A lone phenylalanine stands among the leucines of a helix near the C-terminus of the target, the Fe/S biogenesis protein NfuA from Eubacteriales. The binding site comprised this helix, neighbouring strands and loops, and a glutamate near the N-terminus. No experiments were involved: all structures and effects on binding described here were computational predictions.

Target sequence: MNVEQRIEAILEEKVRPMLRSHGGEVRLDGYADGVVSVELLGACSGCPSADLSTRGMIEDILRAEVPEVTSVELTQAVDPELLAFARKLLGHETD

Starting minibinder, 85 residues: SPFKILRILMLQFTKALFRSKKEKKKAEKMVERLFEKYPEETEESAKKILKEFLDPMVEMLKKHPPKSKRAKKALLELYEESKAN

Folding the sequences together gives this model.
């Protein structure tokens, strides 16, 4: 399995159960040069202190399980409602 | 306001796509310049801002791997749609 697949497996096994119990979710957005990028979704997403604690937990878990990982960073989710507005602006929906 | 919505979206893309402070700052400056170029708060101006945002963003992504693959996919889909219209 490549590094990204191993990261996804660890997220599913060790991270998602805890987040789901609190109404949260994590999505793997990418991996490059030891840096894992994730989105936090659901309850508590966007709360700075909760996001920092969750990032740290994910980082600790991934670094312990996947040697190639050096750090975890949070990525900004692109809001689907704003994306829908952009698509409408380009003329792909009826006026 | 279509400008407020569009500005939030474009800044979301810059934060989602770039890791380096240099590239984020470059993209954020480009966003500000686009809103300065089209000061009329109309849907026509917003459409022009969006279209002129997509080309340089795609070019910047060719040079650097994206922070978020999901955001890259969304950007490329908008880019292709902008070319179809």
């Amino acid at each position: 399995m490549n590094v990204e697949q191993r990261i996804e497996a660890i997220l599913e096994e060790k991270v998602r159960p805890m987040l789901r119990s609190h109404g949260g979710e994590v999505r793997l957005d990418g991996y490059a040069d030891g840096v894992v990028s994730v989105e936090l979704l659901g309850a508590c997403s966007g709360c700075p202190s909760a996001d920092l604690s969750t990032r740290g937990m994910i980082e600790d878990i991934l670094r312990a399980e996947v040697p190639e990982v050096t750090s975890v960073e949070l990525t900004q989710a692109v809001d689907p409602e704003l994306l829908a507005f952009a698509r409408k602006l380009l003329g792909h929906e009826t006026d | 306001s279509p400008f407020k919505i569009l500005r939030i979206l474009m800044l979301q893309f810059t934060k989602a796509l770039f890791r380096s402070k240099k590239e984020k700052k470059k993209a954020e400056k480009m966003v500000e310049r686009l809103f300065e170029k089209y000061p009329e708060e109309t849907e026509e101006s917003a459409k022009k801002i969006l279209k002129e945002f997509l080309d340089p963003m795609v070019e910047m992504l060719k040079k650097h791997p994206p922070k978020s693959k999901r955001a890259k996919k969304a950007l490329l889909e908008l880019y292709e749609e902008s070319k179809a219209n």

Initially, binder helices 1, 3 and 4 covered the target's hydrophobic stretch from Val78 to Leu90, including Phe85, while binder residues 67 to 70 met the strands. Each variant carried paired replacements in the binder and was compared with the reference, the best design up to that point.

The first variant, I8V with F13L, left predicted affinity essentially unchanged. Both positions lay in helix 1, and the smaller side chains kept their target partners, Val8 touching Leu82 and Leu13 touching Val78. The extra bulk seemed dispensable.

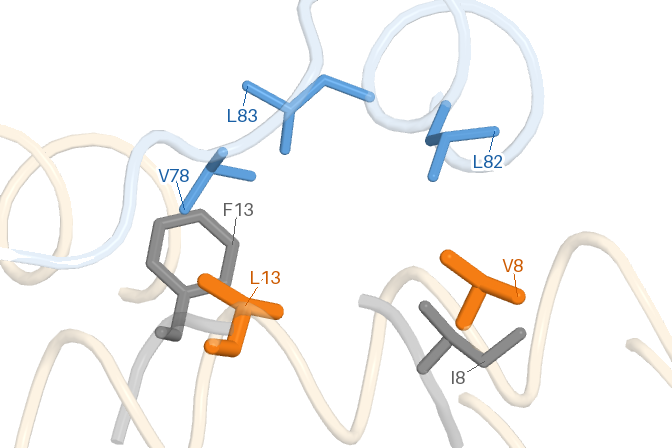
Binder replacements I8V and F13L near target Val78, Leu82 and Leu83, with old side chains in gray, new ones in orange and the target in blue. Dashes in these pictures mark polar contacts in a single prediction; only those that persist from model to model count as bonds in the text.

L9M with L78V was likewise expected to make little difference. The flexible Met9 retained leucine's contacts with target Leu82 and Leu83 and also reached Ala86. In helix 4, the shorter Val78 largely withdrew from the target helix, so a gain and a loss may have cancelled.

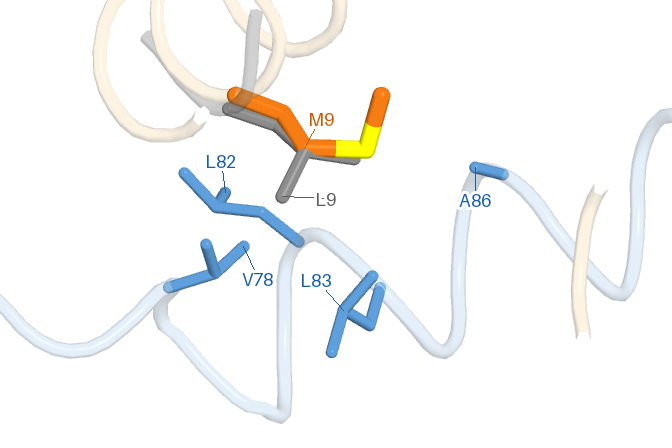
L9M beside target Val78, Leu82, Leu83 and Ala86.

Predicted affinity held steady with A16I and R70N. Ile16 extended its packing from target Gln76 to Val78. Asn70 removed a positive charge near target Arg27 but gave up the salt bridge to Glu39, hydrogen-bonding instead to Glu39, Asp29 and the Leu28 backbone.

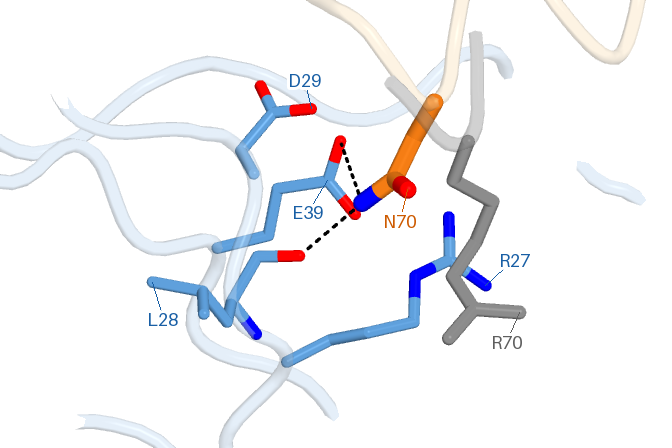
R70N among target Arg27, Leu28, Asp29 and Glu39.

Combining I8V with S68E decreased predicted affinity. The complex could not be modelled reliably, so the new contacts were unknown. Since I8V had been tolerated earlier, suspicion fell on Glu68, which put a long acidic side chain where a small loop serine had hydrogen-bonded to the target's acidic Asp29.

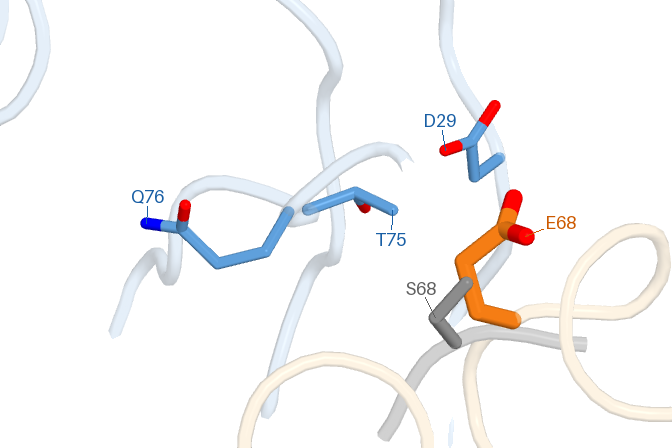
S68E with target Asp29, Thr75 and Gln76.

F13L with K69R increased predicted affinity, and this variant became the reference. Leu13 still touched target Val78. Arg69, in helix 4, preserved lysine's salt bridge to target Glu4 and backbone pairing with Asp29, while adding hydrogen bonding to Asp29 and packing against Asp29 and Gly30. This closer fit was a plausible source of the gain, although K69R was never tested alone.

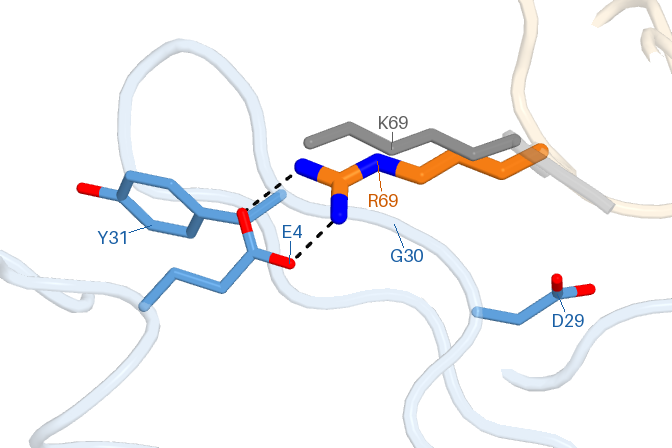
K69R beside target Glu4, Asp29, Gly30 and Tyr31.

L9H and L13N together were expected to hurt binding. His9 hydrogen-bonded to target Asp79 but lost Leu83, and Asn13 only grazed Val78. The binder's Ile5 and Ile8 also lost their contacts. Polar groups probably suited this hydrophobic patch poorly.

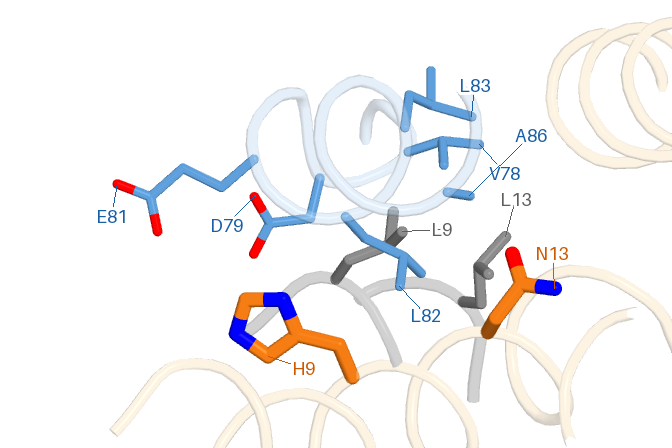
L9H and L13N facing target Val78, Asp79, Leu82 and Leu83.

With I8R and E44K, predicted affinity rose, and both were carried forward. The contacts offered no explanation: Arg8 touched target Leu82 less than isoleucine had, and position 44 in helix 3 had no persistent partner before or after. The added positive charge may have complemented an acidic target.

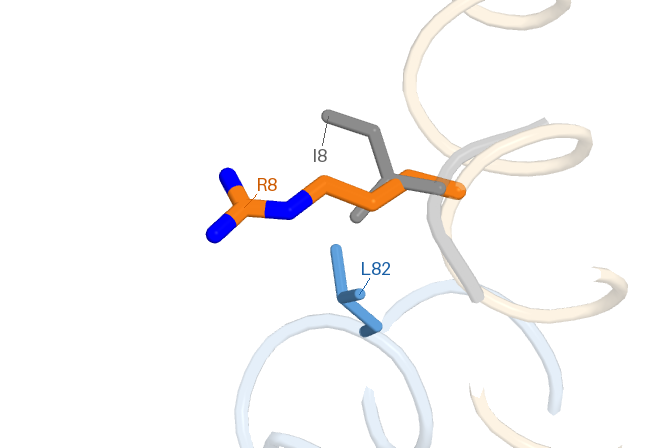
I8R next to target Leu82.

L13V with A74E was expected to help, and the pair entered the reference. Val13 maintained the contact with target Val78, and Glu74 in helix 4 lay against Leu83 as alanine had. Elsewhere, binder Arg19 gained a hydrogen bond to target Ser37, but neither replaced residue found a new partner, leaving the cause unclear.

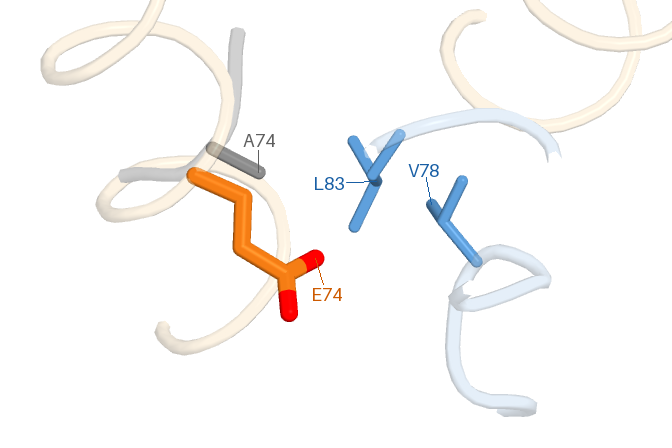
A74E near target Val78 and Leu83.

Introducing K15P and K67R raised predicted affinity and gave a new reference. Position 15 in helix 1 had no lasting target contact as lysine or proline. In the loop, Arg67 kept the backbone hydrogen bond to target Ser37 and the contact with Thr75, and added a salt bridge to Glu73 and a hydrogen bond to the Leu74 backbone. Meanwhile, binder Arg19 left Glu73 for Ala32. Arginine's broad guanidinium group appeared well suited to this strand, though a contribution from proline could not be excluded.

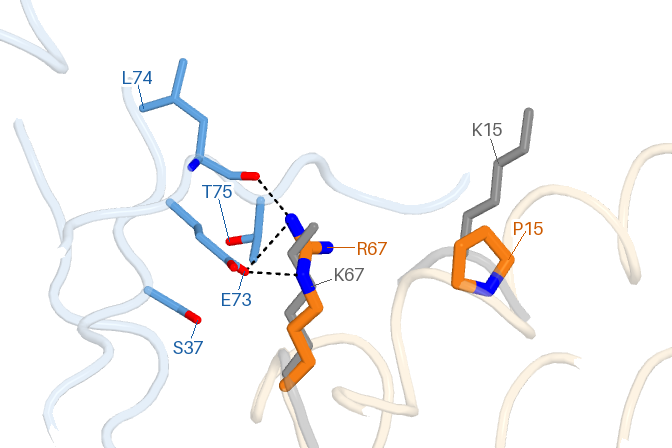
K15P and K67R, shown with target Ser37, Glu73, Leu74 and Thr75.

Predicted affinity fell sharply with R69H and S82F. His69, shorter and mostly uncharged, stayed against target Asp29 and Gly30 but lost the Glu4 salt bridge and the backbone pairing with Asp29. Phe82 in helix 4 met Leu90 just as serine had, adding bulk without a new partner.

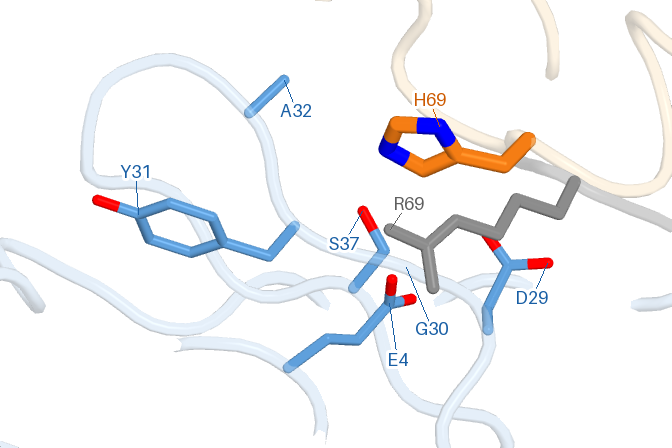
R69H with target Glu4, Asp29, Gly30 and Tyr31.

L6Y with R19F lowered predicted affinity. Tyr6, at a previously unengaged position, reached target Leu82, Phe85 and Leu89, while Phe19 spread from Ala32 across the strands. However, binder Ile5, Arg8 and Gln12 lost their contacts, suggesting that the rings shifted helix 1 from a better position.

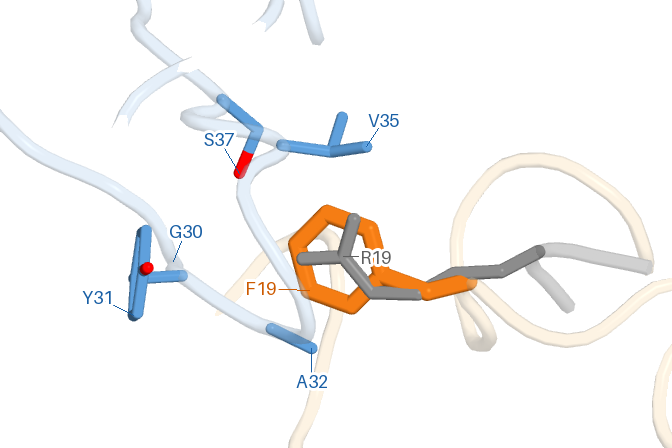
R19F over target Gly30, Tyr31, Ala32, Val35 and Ser37.

S68R and E77D were expected to hurt considerably. Arg68 formed a salt bridge with target Glu73, but its neighbour Arg67 lost its hydrogen bonds to Ser37 and Leu74. In helix 4, the shorter Asp77 no longer made glutamate's salt bridge to target Arg87. With large residues of either charge appearing in poorer variants, position 68 seemed to favor serine's small size.

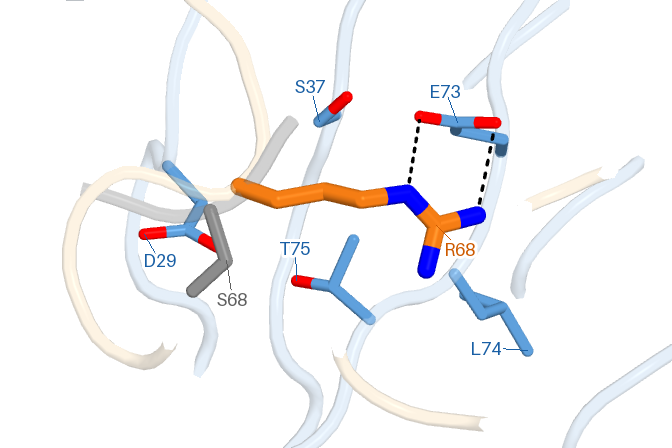
S68R near target Asp29, Ser37, Glu73, Leu74 and Thr75.

E43N with E81D had no appreciable effect on predicted affinity. Asn43 in helix 3 settled against target Leu89, which glutamate had only brushed, whereas Asp81 lost the salt bridge to Arg87. That bridge may have been expendable while binder Glu77 could supply another.

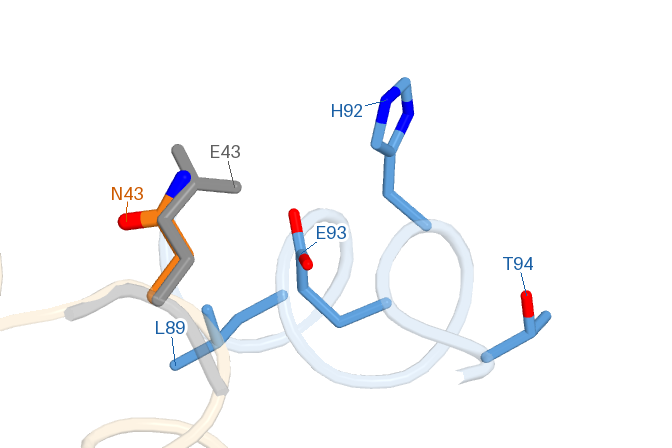
E43N beside target Leu89, His92, Glu93 and Thr94.

A large decrease in predicted affinity followed L9Y with E74P. Tyr9 touched target Val78, Leu83 and Ala86 in addition to Leu82, and Pro74 remained against Leu83. Lost contacts at these positions therefore did not explain the result. The ring may have crowded the interface, or proline, which cannot donate a backbone hydrogen bond, may have disturbed helix 4.

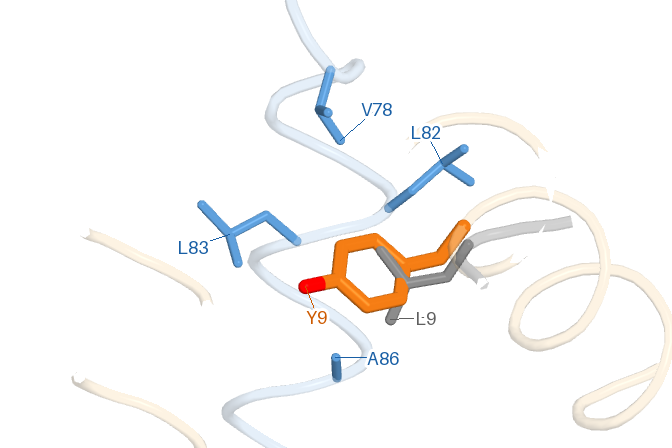
L9Y against target Val78, Leu82, Leu83 and Ala86.

K47A with E74D was predicted to bind about as well as the reference. Ala47 in helix 3 kept target Leu89 but gave up Leu90 and a hydrogen bond to the His92 backbone, apparently at little cost. Asp74 preserved both the negative charge and the Leu83 contact.

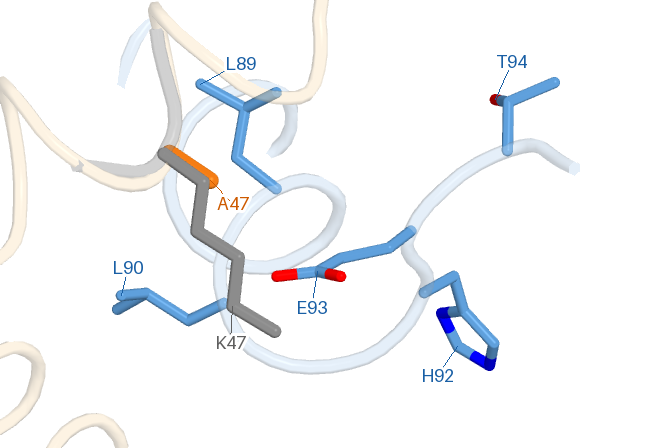
K47A near target Leu89, Leu90 and His92.

The pair A46F and R67H reduced predicted affinity markedly. Phe46 in helix 3 reached only target Leu89, as alanine had. His67 hydrogen-bonded to Ser37 but lost the Glu73 salt bridge and the bond to Leu74, consistent with a need for length and positive charge there.

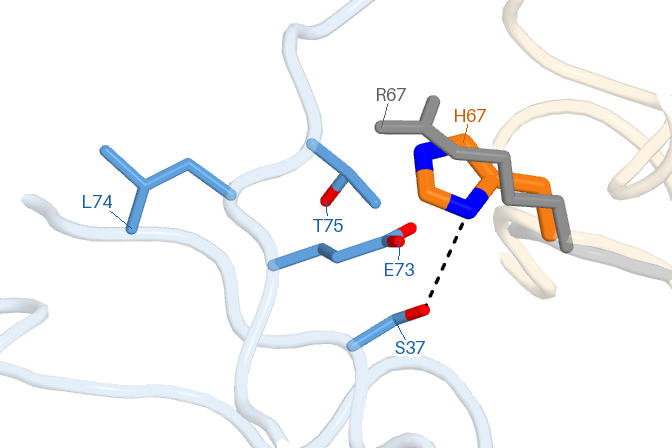
R67H with target Ser37, Glu73, Leu74 and Thr75.

L9V with K44T was expected to weaken binding greatly. The contacts revealed little, since Val9 still touched target Leu82 and position 44 remained unengaged. Valine may have filled the space less well, and threonine removed a positive charge; both β-branched residues are also poorer helix formers than those they replaced.

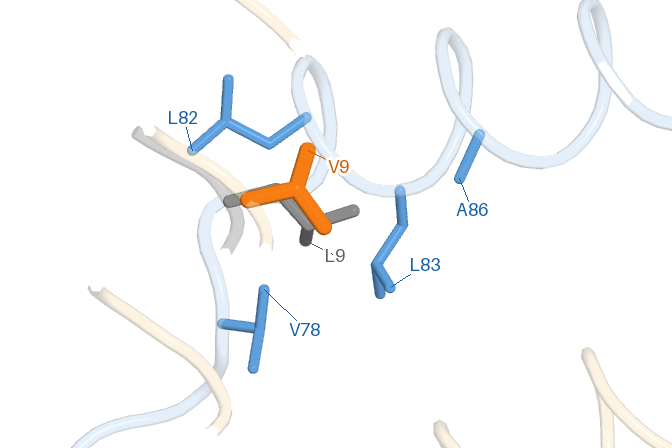
L9V facing target Val78, Leu82, Leu83 and Ala86.

For R69E with E74P, predicted affinity dropped steeply, and no dependable binding mode emerged. Charge reversal at a position that had engaged target Glu4 and Asp29 would probably be repulsive. However, Pro74 had already appeared in a much poorer variant, so either replacement could have been responsible.

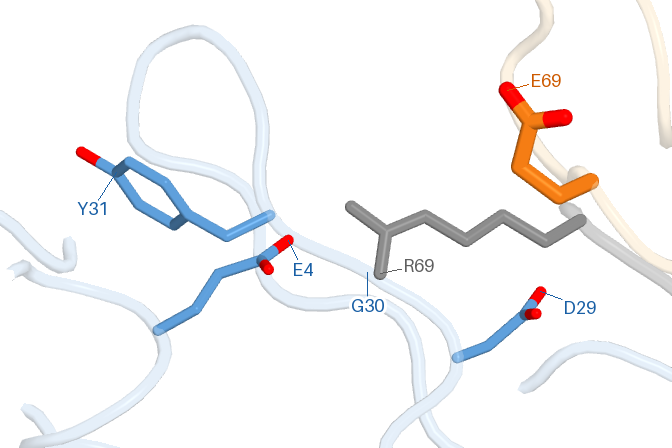
R69E with target Glu4, Asp29, Gly30 and Tyr31.

K47Y together with R67M was expected to hurt substantially. Tyr47 retained target Leu89 and Leu90 and lost the His92 hydrogen bond, which the alanine variant had also done without. Met67, long but uncharged, lost arginine's polar interactions and only skimmed Thr75 and Gln76, while binder Ser68 released Asp29. The loop was thus the likelier source of the decrease.

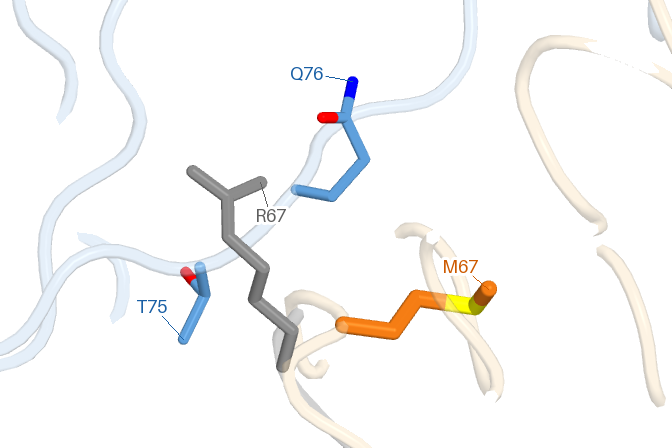
R67M near target Thr75 and Gln76, with the old binder superimposed on the new pose.

The best design overall was therefore the reference established by K15P and K67R. It carried I8R, F13V, K15P, E44K, K67R, K69R and A74E, had a confidently modelled interface, and was predicted to bind far better than the starting design.

Final sequence: SPFKILRRLMLQVTPALFRSKKEKKKAEKMVERLFEKYPEETEKSAKKILKEFLDPMVEMLKKHPPRSRRAKKELLELYEESKAN

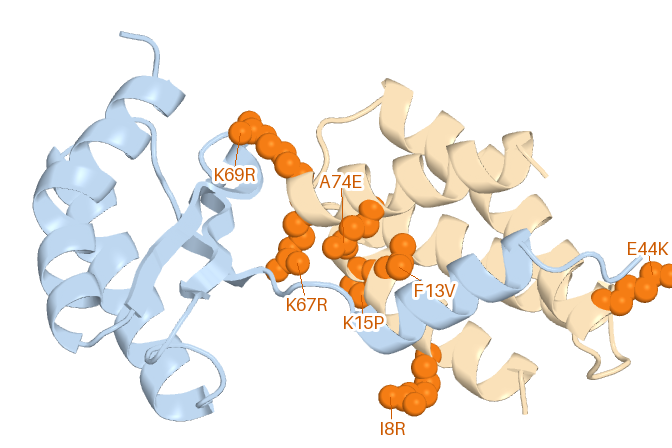
The whole final complex, with the target in pale blue, the binder in pale orange and side chains differing from the start as orange spheres.

Although paired replacements left individual contributions uncertain, the predictions favored a binder that gripped two kinds of surface. At the polar strands, they favored long, positive side chains: Arg67 for target Glu73 and the Leu74 backbone, and Arg69 for target Glu4 and Asp29, with a small serine between them. Position 70 accepted arginine or asparagine. Along the hydrophobic stretch, they favored moderately sized aliphatic residues: leucine or methionine at binder position 9 against target Leu82, and valine or leucine at 13 against Val78. Binder Ile5, Ala46, Leu50 and Leu78 completed the cover over target Phe85, Ala86, Leu89 and Leu90. Acidic residues suited helix 4, at 74 beside target Leu83 and at 77 opposite Arg87, and positive charge at 8 and 44 accompanied a predicted gain. The predictions argued against removing the positive charge at 67 or 69, enlarging 68, placing proline at 74, making 9 and 13 polar, shortening 9, or adding aromatic bulk simply to touch more of the target.